Engineer: What is the target, and where does the antibody sit on it?

Analyst: It is a protein from Campylobacterales containing a NifU C-terminal domain, a family associated with iron-sulfur cluster assembly. The site spans a helical face and the neighbouring strands. Every structure here is computed, and every verdict on binding comes from a prediction, with nothing measured.

Engineer: The target sequence is: MSKEEEFKAKTLVEKINAIDQVIIDKIRDFLVKDNGDLDLVHVEEKNDLILVYIEYQGACTSCESSGSTHTSIQNILQRMLSNDIRVLTV

The starting antibody Fv is: VH: EVQLVESGGGLVQPGGSLRLSCAASGFTFSIYLMNWVRQAPGKGLEWVSWISADGGSTYYADSVKGRFTISRDNAKNSLSLQMNSLRDEDTAVYYCARLNLTTGSTGMDVWGQGTTVTVSS VL: DIQMTQSPSSVSASVGDRVTITCRASQGINKRLAWYQQKPGKAPKFLIYAASSLQSGVPSRFSGSGSGTDFTLTISSLQPEDFATYYCLQTYNDAFTFGGGTKVEIK

Co-folded model of the target and the binder:
């Protein structure tokens, strides 16, 4: 079973935990280098997509670099977990 | 101010029904997973149910499955618990609680003051 | 379901004492464990998240430790306002479970 198939078979809380772990392991160091941080707010499954809601924290809450950072976060989550992940800001 | 206020508690006979409500204010209700937690007199906390932010997923403790239904109305910032086929052991204070899923800080961070349900002949 | 076994069920202690409370999970839950304080007639207060991180406003005499199955809440020097009941909560899977609680009483 592929990594993506294993992720998609998880329950909602299991998916949240897996996404949280990728943020801790792969994303947070990236954000610290840009003087930012993020909070995972919630995860929803809708229209065959996995919607990951985040809230930016720290110096980047009003900064224009969030667009490039947003794309990088989405690409990391898609690569590690599922191509069906879409990252949304709150 | 972030606030949750429960209502709808009361005295009910075994086998009866009751609907609890929780009014949310001071935060974006529609993006938080919400919970009901109960506490029988002199006893510990018991998680009852949660509902996802969009209402698409729910989960129940085994003790209430098939009898209780959690729901939410994001347009009205309200959470509800429909309780059917009530039993003596359902007597408790019922709290609604917001689950924060923030990376590394998962927990029920905002609680209401509770509403009391008494199931008695 | 993941069972959370909390011990002791109660402890009698004096102001200034070191108090230790434990939770044991029936399976590994990584660090998906929270601690709550509850006083009579009040809603629970969120103390510790991720097993060891203090919630904002929580005094530094509270500390948490553990990962996997064995978790500990410690109050290094008990104060009068710390007499309360303490609960752990796991959020590792869909069926959240509280521990049975530990009542900290005046000796």
């Amino acid at each position: 079973m592929s990594k993506e198939e294993e992720f998609k078979a998880k329950t909602l809380v299991e998916k949240i935990n897996a996404i949280d772990q990728v943020i801790i392991d792969k994303i947070r160091d990236f954000l610290v280098k840009d003087n930012g941080d993020l909070d995972l707010v919630h995860v929803e499954e809708k229209n065959d997509l996995i919607l990951v809601y985040i809230e930016y924290q720290g110096a980047c809450t009003s900064c224009e670099s969030s667009g490039s950072t947003h794309t990088s976060i989405q690409n990391i989550l898609q690569r590690m977990l599922s191509n069906d992940i879409r990252v949304l800001t709150v | 101010e972030v606030q949750l206020v429960e209502s709808g508690g009361g005295l009910v006979q075994p086998g009866g029904s009751l609907r609890l409500s929780c009014a949310a204010s001071g935060f974006t209700f529609s993006i938080y997973l919400m919970n009901w937690v109960r506490q029988a007199p002199g006893k510990g906390l018991e998680w009852v149910s949660w509902i996802s932010a969009d209402g698409g997923s729910t989960y129940y403790a085994d003790s209430v499955k098939g009898r209780f239904t959690i729901s939410r109305d994001n347009a009205k910032n309200s959470l509800s618990l429909q309780m059917n086929s009530l039993r003596d052991e359902d007597t408790a204070v019922y709290y609604c609680a917001r689950l924060n899923l923030t990376t590394g800080s998962t927990g029920m961070d905002v609680w209401g003051q509770g509403t009391t349900v008494t199931v008695s002949s | 379901d993941i069972q959370m076994t909390q011990s002791p069920s109660s402890v009698s202690a004096s102001v200034g004492d070191r108090v230790t409370i434990t939770c044991r999970a029936s399976q590994g839950i990584n660090k998906r464990l929270a601690w709550y304080q509850q006083k009579p007639g009040k809603a629970p207060k969120f103390l510790i998240y991720a097993a060891s991180s203090l919630q904002s406003g929580v005094p530094s005499r509270f500390s948490g430790s553990g990962s996997g199955t064995d978790f500990t809440l410690t109050i290094s020097s008990l104060q009068p306002e710390d007499f309360a009941t303490y609960y752990c909560l796991q959020t590792y899977n869909d069926a959240f479970t509280f521990g049975g609680g530990t009542k900290v009483e005046i000796k």

Numbering runs sequentially along each chain. How do the two meet at the outset?

Analyst: VH W50 lies against target L12 and V13, and VL F96 also touches V13. VH L101 meets target I16 and H42, while VH I31, A53 and D54 face the strands. VL R32 forms a hydrogen bond with target N17 and a salt bridge with D20, and VL D94 sits by target T11 and V13.

Engineer: What does VH L101M, in CDR-H3, do?

Analyst: It is predicted to be neutral. Methionine rests against target I16 and H42 just as leucine does, so one nonpolar side chain of similar size seems able to replace the other. Leucine stays.

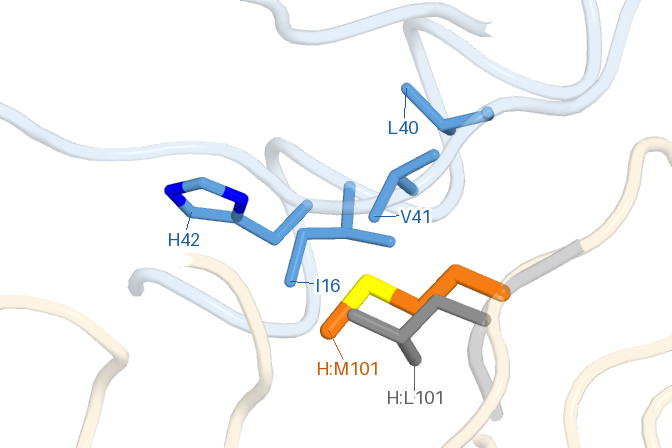
VH L101M, with the old side chain in gray, the new one in orange, and target I16, L40, V41 and H42 in blue. In every panel, a dashed line is a polar contact in that particular model; the text follows the consensus of the predictions, so the two can differ.

Engineer: And VL Y92R, in CDR-L3?

Analyst: Affinity is expected to stay about the same, and the edit is not kept. Both residues hydrogen-bond to target N17 through their backbone, which may be why such different side chains serve equally well.

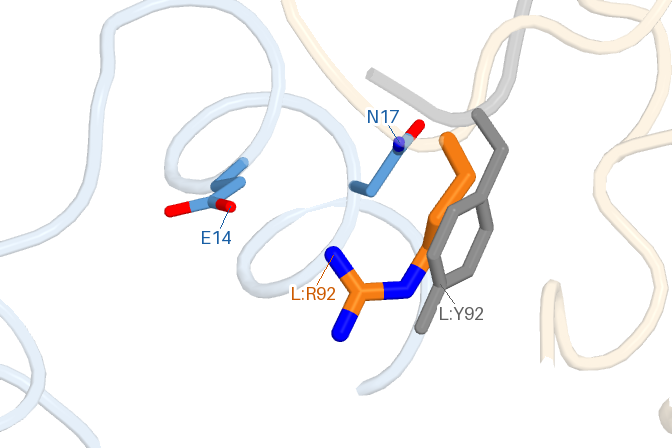
VL Y92R beside target E14 and N17.

Engineer: What about VL F96Y, in the same loop?

Analyst: That is predicted to impair binding. Phenylalanine contacts target V13, but the tyrosine variant cannot be placed with confidence, so its contacts are unknown. A hydroxyl may be unwelcome against that nonpolar surface. Phenylalanine stays.

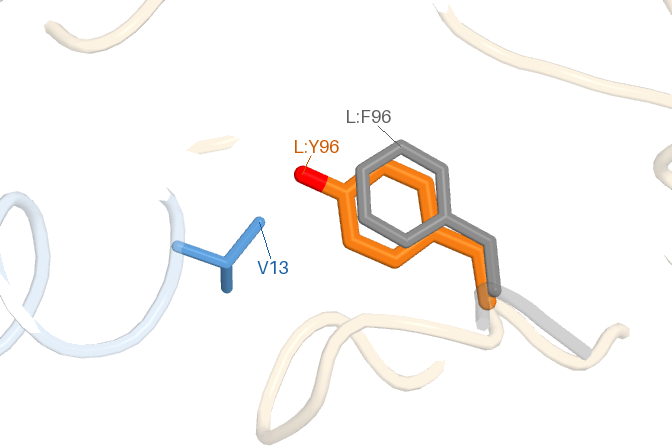
VL F96Y with target V13.

Engineer: How does VH T106M, in CDR-H3, fare?

Analyst: This variant is predicted to bind more tightly and becomes the running best. Threonine has no consistent contact with the target, whereas methionine reaches target I16. The longer, flexible side chain probably covers hydrophobic surface that threonine leaves open.

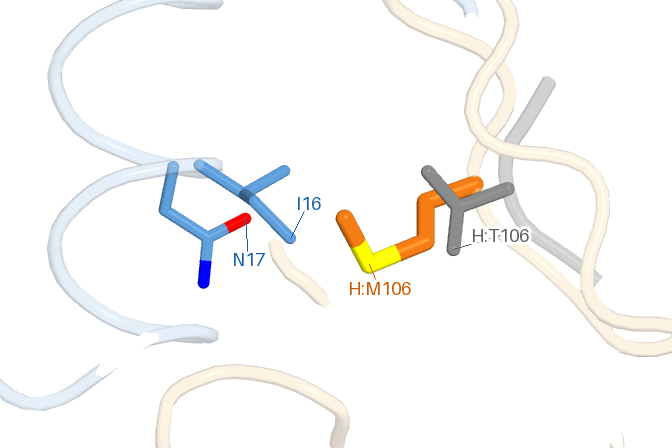
VH T106M near target I16 and N17.

Engineer: What happens next door with VH S105G?

Analyst: It is expected to enhance affinity, and it is carried forward. Serine makes no lasting contact, but the glycine backbone hydrogen-bonds to target D20, and VH T103 gains a hydrogen bond to target R28. Glycine allows backbone angles that other residues disfavor, which may let the loop settle against the helical face.

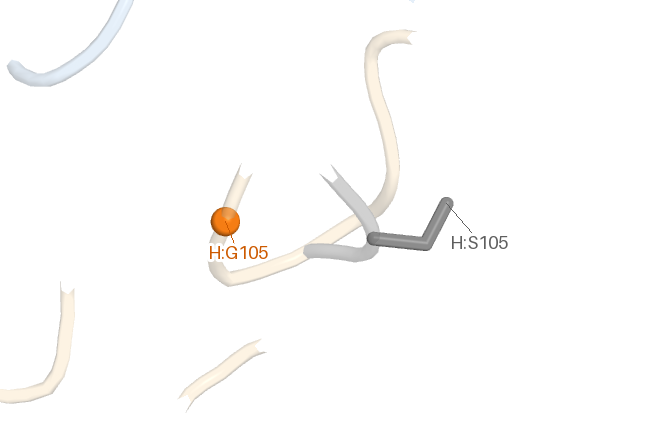
VH S105G, with the old binder laid onto the new pose and no target residue close enough to draw.

Engineer: What comes of VH L101Y?

Analyst: The variant is predicted to bind more weakly, so leucine remains. In the running best, leucine nestles among target I16, L40, V41 and H42. Tyrosine keeps I16 and L40 but loses V41 and H42, suggesting that a ring with a polar tip fits this largely nonpolar patch poorly.

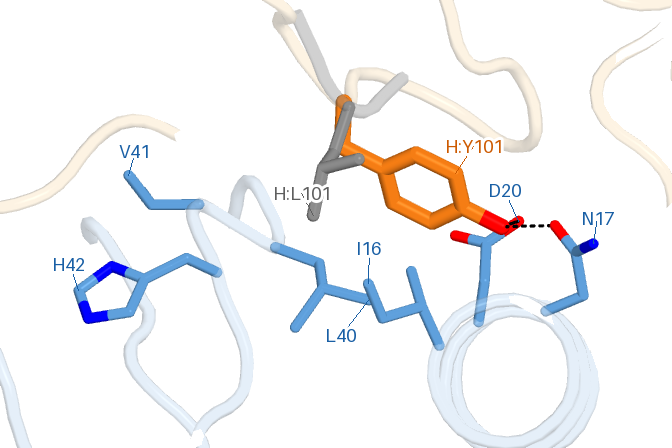
VH L101Y among target I16, N17, D20, L40, V41 and H42.

Engineer: And VL D94E, in CDR-L3?

Analyst: It is predicted to be deleterious and is dropped. Both acids touch target T11 and V13, with hydrogen bonds to T11 and the V13 backbone. Glutamate even adds one to the backbone of target L12, so the contacts do not explain the result.

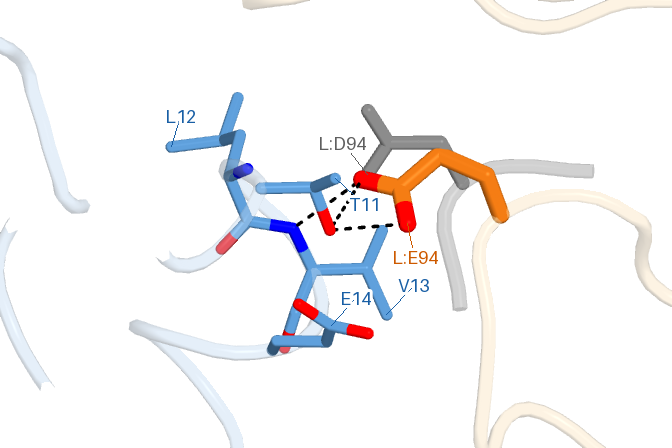
VL D94E alongside target T11, L12, V13 and E14.

Engineer: What does VH N100K do in CDR-H3?

Analyst: It is predicted to improve binding and joins the running best. Neither asparagine nor lysine holds a contact with the target, so there is no direct explanation. The target is acidic overall, and longer-range attraction to the added positive charge is one possibility.

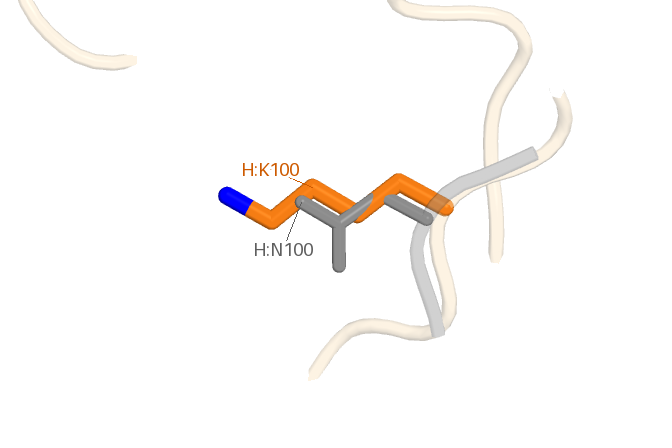
VH N100K, with no target residue near enough to be shown.

Engineer: How about VH L101I?

Analyst: That edit is expected to reduce affinity, and leucine stays. Isoleucine retains target I16 and L40 but loses V41, as does VH I31. VH T103 also trades its hydrogen bond to target R28 for bonds with L38, D39 and L40. Isoleucine branches closer to the backbone than leucine, which may shift how the loop sits.

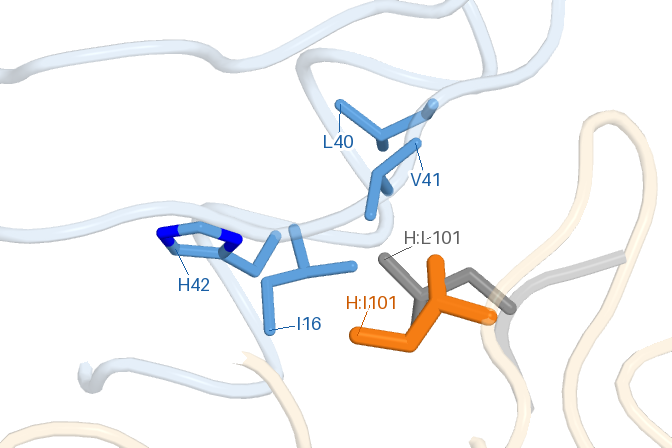
VH L101I with target I16, L40, V41 and H42.

Engineer: What about VL N30S, in CDR-L1?

Analyst: Predicted binding is about unchanged, so the running best stands. The shorter serine gives up asparagine's hydrogen bond to target Q21, and the bond from the VH G105 backbone to target D20 also disappears. Neither bond appears essential in this setting.

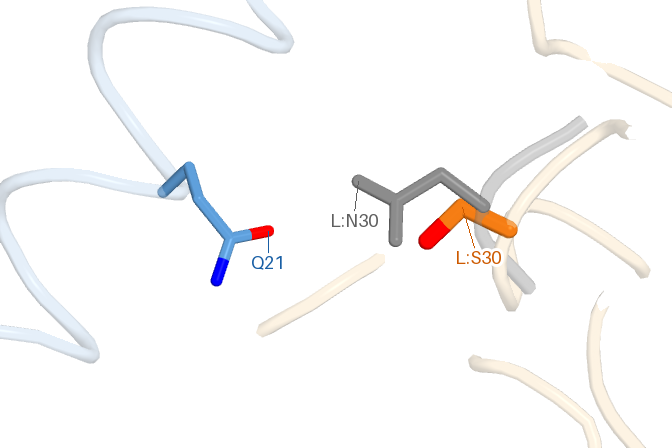
VL N30S beside target Q21.

Engineer: Suppose VH L101F/T102Y is combined with VL D94Q.

Analyst: Together they are predicted to be neutral, and none is kept. VH F101 preserves leucine's contacts with target I16, L40 and V41 and adds H42, which leucine no longer reaches in the running best. VH position 102 only grazes target D20 with either residue. At VL position 94, aspartate now simply rests on target T11, and glutamine adds a hydrogen bond to it. The VH G105 bond to target D20 is lost. These changes may offset one another, or each may matter little.

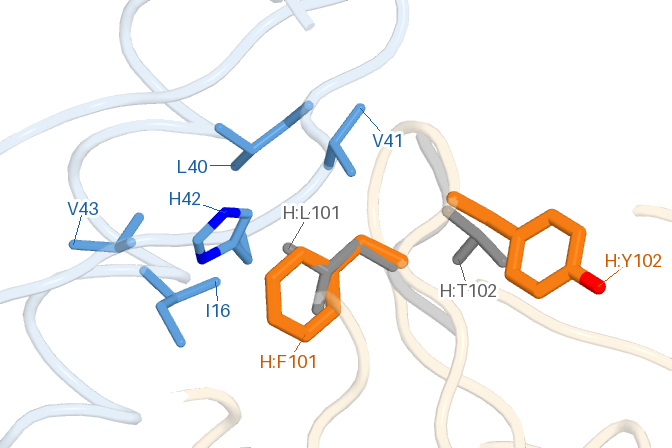
VH L101F/T102Y with target I16, L40, V41, H42 and V43.

Engineer: And VH W50L/G104R with VL F96A?

Analyst: By the model, this variant is less likely to bind, and it is set aside. In CDR-H2, VH W50 covers target L12 and V13, while leucine only brushes V13. VL A96 loses phenylalanine's contact with V13 altogether. VH R104 keeps the backbone hydrogen bond to target D20 but brings a positive charge near target R28. New contacts from VH I31 to target H42 and from VH Y59 to target L12 apparently do not compensate. Lost hydrophobic cover and charge repulsion are both plausible causes, and this variant cannot separate them.

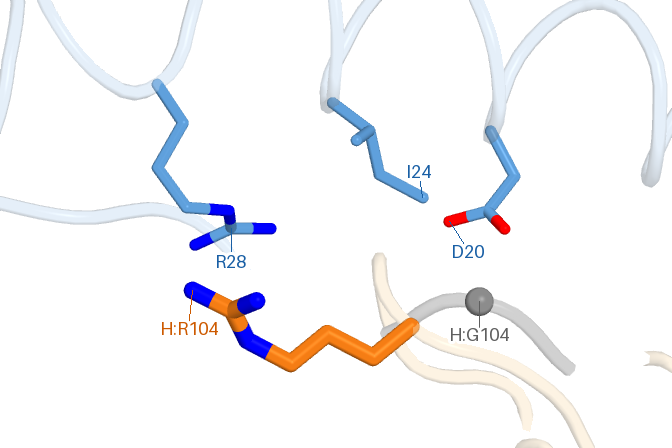
VH G104R near target D20, I24 and R28.

Engineer: How does VH L101I/M106T fare with VL N93T?

Analyst: It is predicted to bind much more weakly and is discarded. VH T106 loses methionine's contacts with target V13 and I16, although VH I101 keeps I16, L40 and V41 this time. In CDR-L3, VL N93 skims target V13 and E14, and threonine skims only V13. Contacts also shift around VH T103 and VL R32, with the arginine losing hydrogen bonds to target Q21 and the N17 backbone. The single edits favor leucine at VH 101 and methionine at VH 106, so both VH edits probably contribute. The share of VL N93T is unknown.

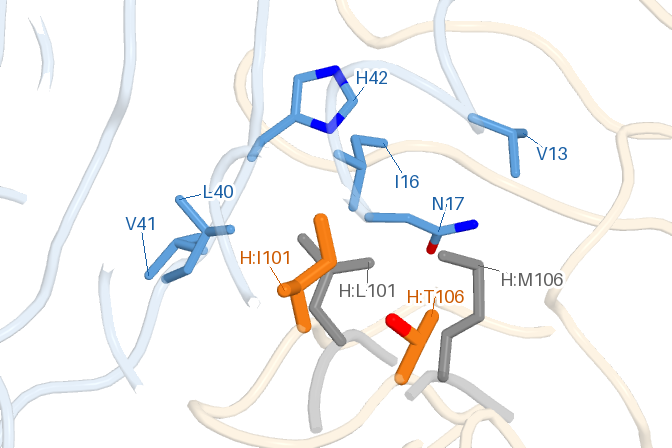
VH L101I/M106T among target V13, I16, N17, L40, V41 and H42.

Engineer: What about VH S52L with VL R32S/T91S?

Analyst: That combination is expected to reduce affinity sharply, so the running best holds. In CDR-L1, VL R32 hydrogen-bonds to target N17 and Q21 and pairs its charge with D20, whereas serine hardly reaches N17. VL position 91, in CDR-L3, keeps its backbone bond to N17. In CDR-H2, VH L52 lies against target L12 and E44, where serine only brushes L12. Elsewhere, VH T103 loses its bond to target R28, and contacts appear with target I23 and H42. Losing the arginine's polar network is the likeliest cause, though no variant isolates it.

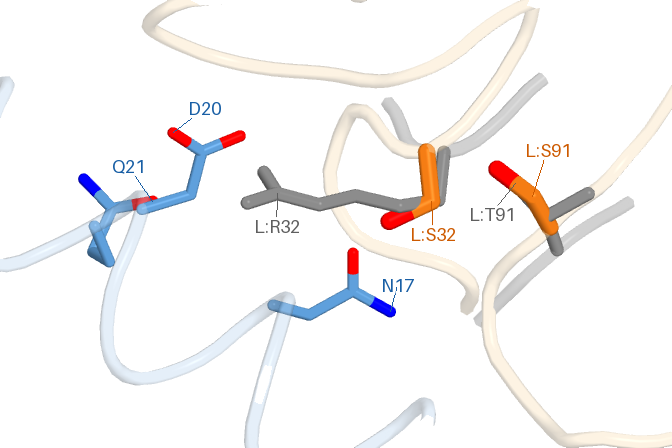
VL R32S/T91S facing target N17, D20 and Q21.

Engineer: What does VH M108L do, toward the end of CDR-H3?

Analyst: The model leaves it about as likely to bind as the running best, and methionine stays. Neither residue engages the target, and a swap between similar nonpolar side chains presumably disturbs little.

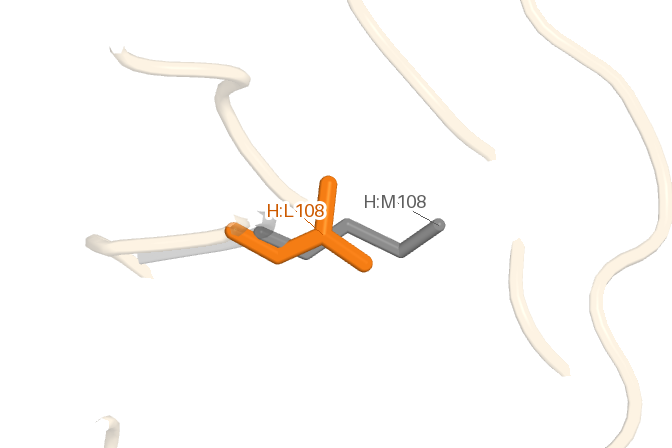
VH M108L, with no target residue within drawing distance.

Engineer: And VH L101F on its own?

Analyst: It is predicted to be neutral, so leucine is retained. Phenylalanine keeps target I16, L40 and V41 and adds H42. Since a ring is tolerated, tyrosine's trouble may lie in its hydroxyl, although that variant also lacks VH N100K.

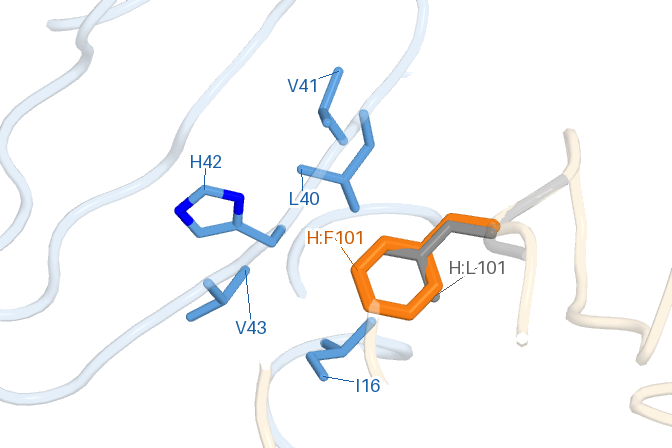
VH L101F against target I16, L40, V41, H42 and V43.

Engineer: What happens with VH I31Y/A53G and VL D94A?

Analyst: The set is predicted to be beneficial and becomes the running best. In CDR-H1, VH Y31 keeps isoleucine's contacts with target V41 and H42 and extends to V90. In CDR-H2, VH G53 gives up alanine's contact with H42. VL A94 touches target T11 as aspartate does, and VH S57 takes over from VH W50 against target L12. The broad ring may cover more surface, and removing an acid may suit this acidic target, but no single edit can be credited.

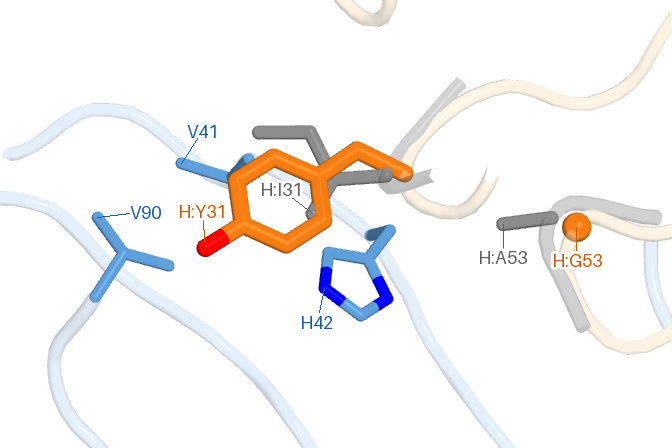
VH I31Y/A53G with target V41, H42 and V90.

Engineer: Which design comes out best overall?

Analyst: The one carrying VH I31Y/A53G/N100K/S105G/T106M and VL D94A. It is predicted to bind far more tightly than the start, and its interface is modelled with confidence.

Its sequence is: VH: EVQLVESGGGLVQPGGSLRLSCAASGFTFSYYLMNWVRQAPGKGLEWVSWISGDGGSTYYADSVKGRFTISRDNAKNSLSLQMNSLRDEDTAVYYCARLKLTTGGMGMDVWGQGTTVTVSS VL: DIQMTQSPSSVSASVGDRVTITCRASQGINKRLAWYQQKPGKAPKFLIYAASSLQSGVPSRFSGSGSGTDFTLTISSLQPEDFATYYCLQTYNAAFTFGGGTKVEIK

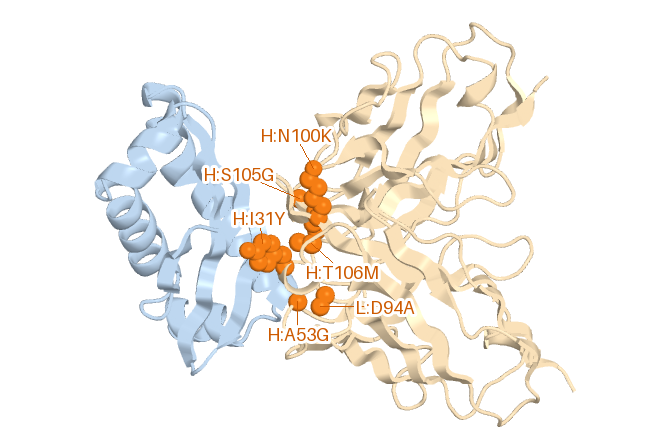
The whole final complex, with the target in pale blue, the binder in pale orange, and side chains that differ from the start as orange spheres.

Engineer: So what does this target want from a binder?

Analyst: The predictions favor hydrophobic cover over target V13, I16, L40 and V41, next to a polar network around N17, D20 and Q21. For the cover, they favor a long nonpolar side chain such as methionine at VH 106, leucine at VH 101 with methionine or phenylalanine tolerated, phenylalanine at VL 96, and probably tryptophan at VH 50. For the network, they point to arginine at VL 32 and a glycine-rich CDR-H3, where VH G105 may help the VH G104 backbone meet target D20 and VH T103 reach target R28.

They also favor lysine at VH 100, for no reason visible in the contacts, and VH Y31, VH G53 and VL A94 as a group. They disfavor tyrosine or isoleucine at VH 101, tyrosine at VL 96 and glutamate at VL 94. On evidence from combined edits only, they also argue against shrinking VL R32 or the aromatic residues over target V13, and against placing a positive charge beside target R28.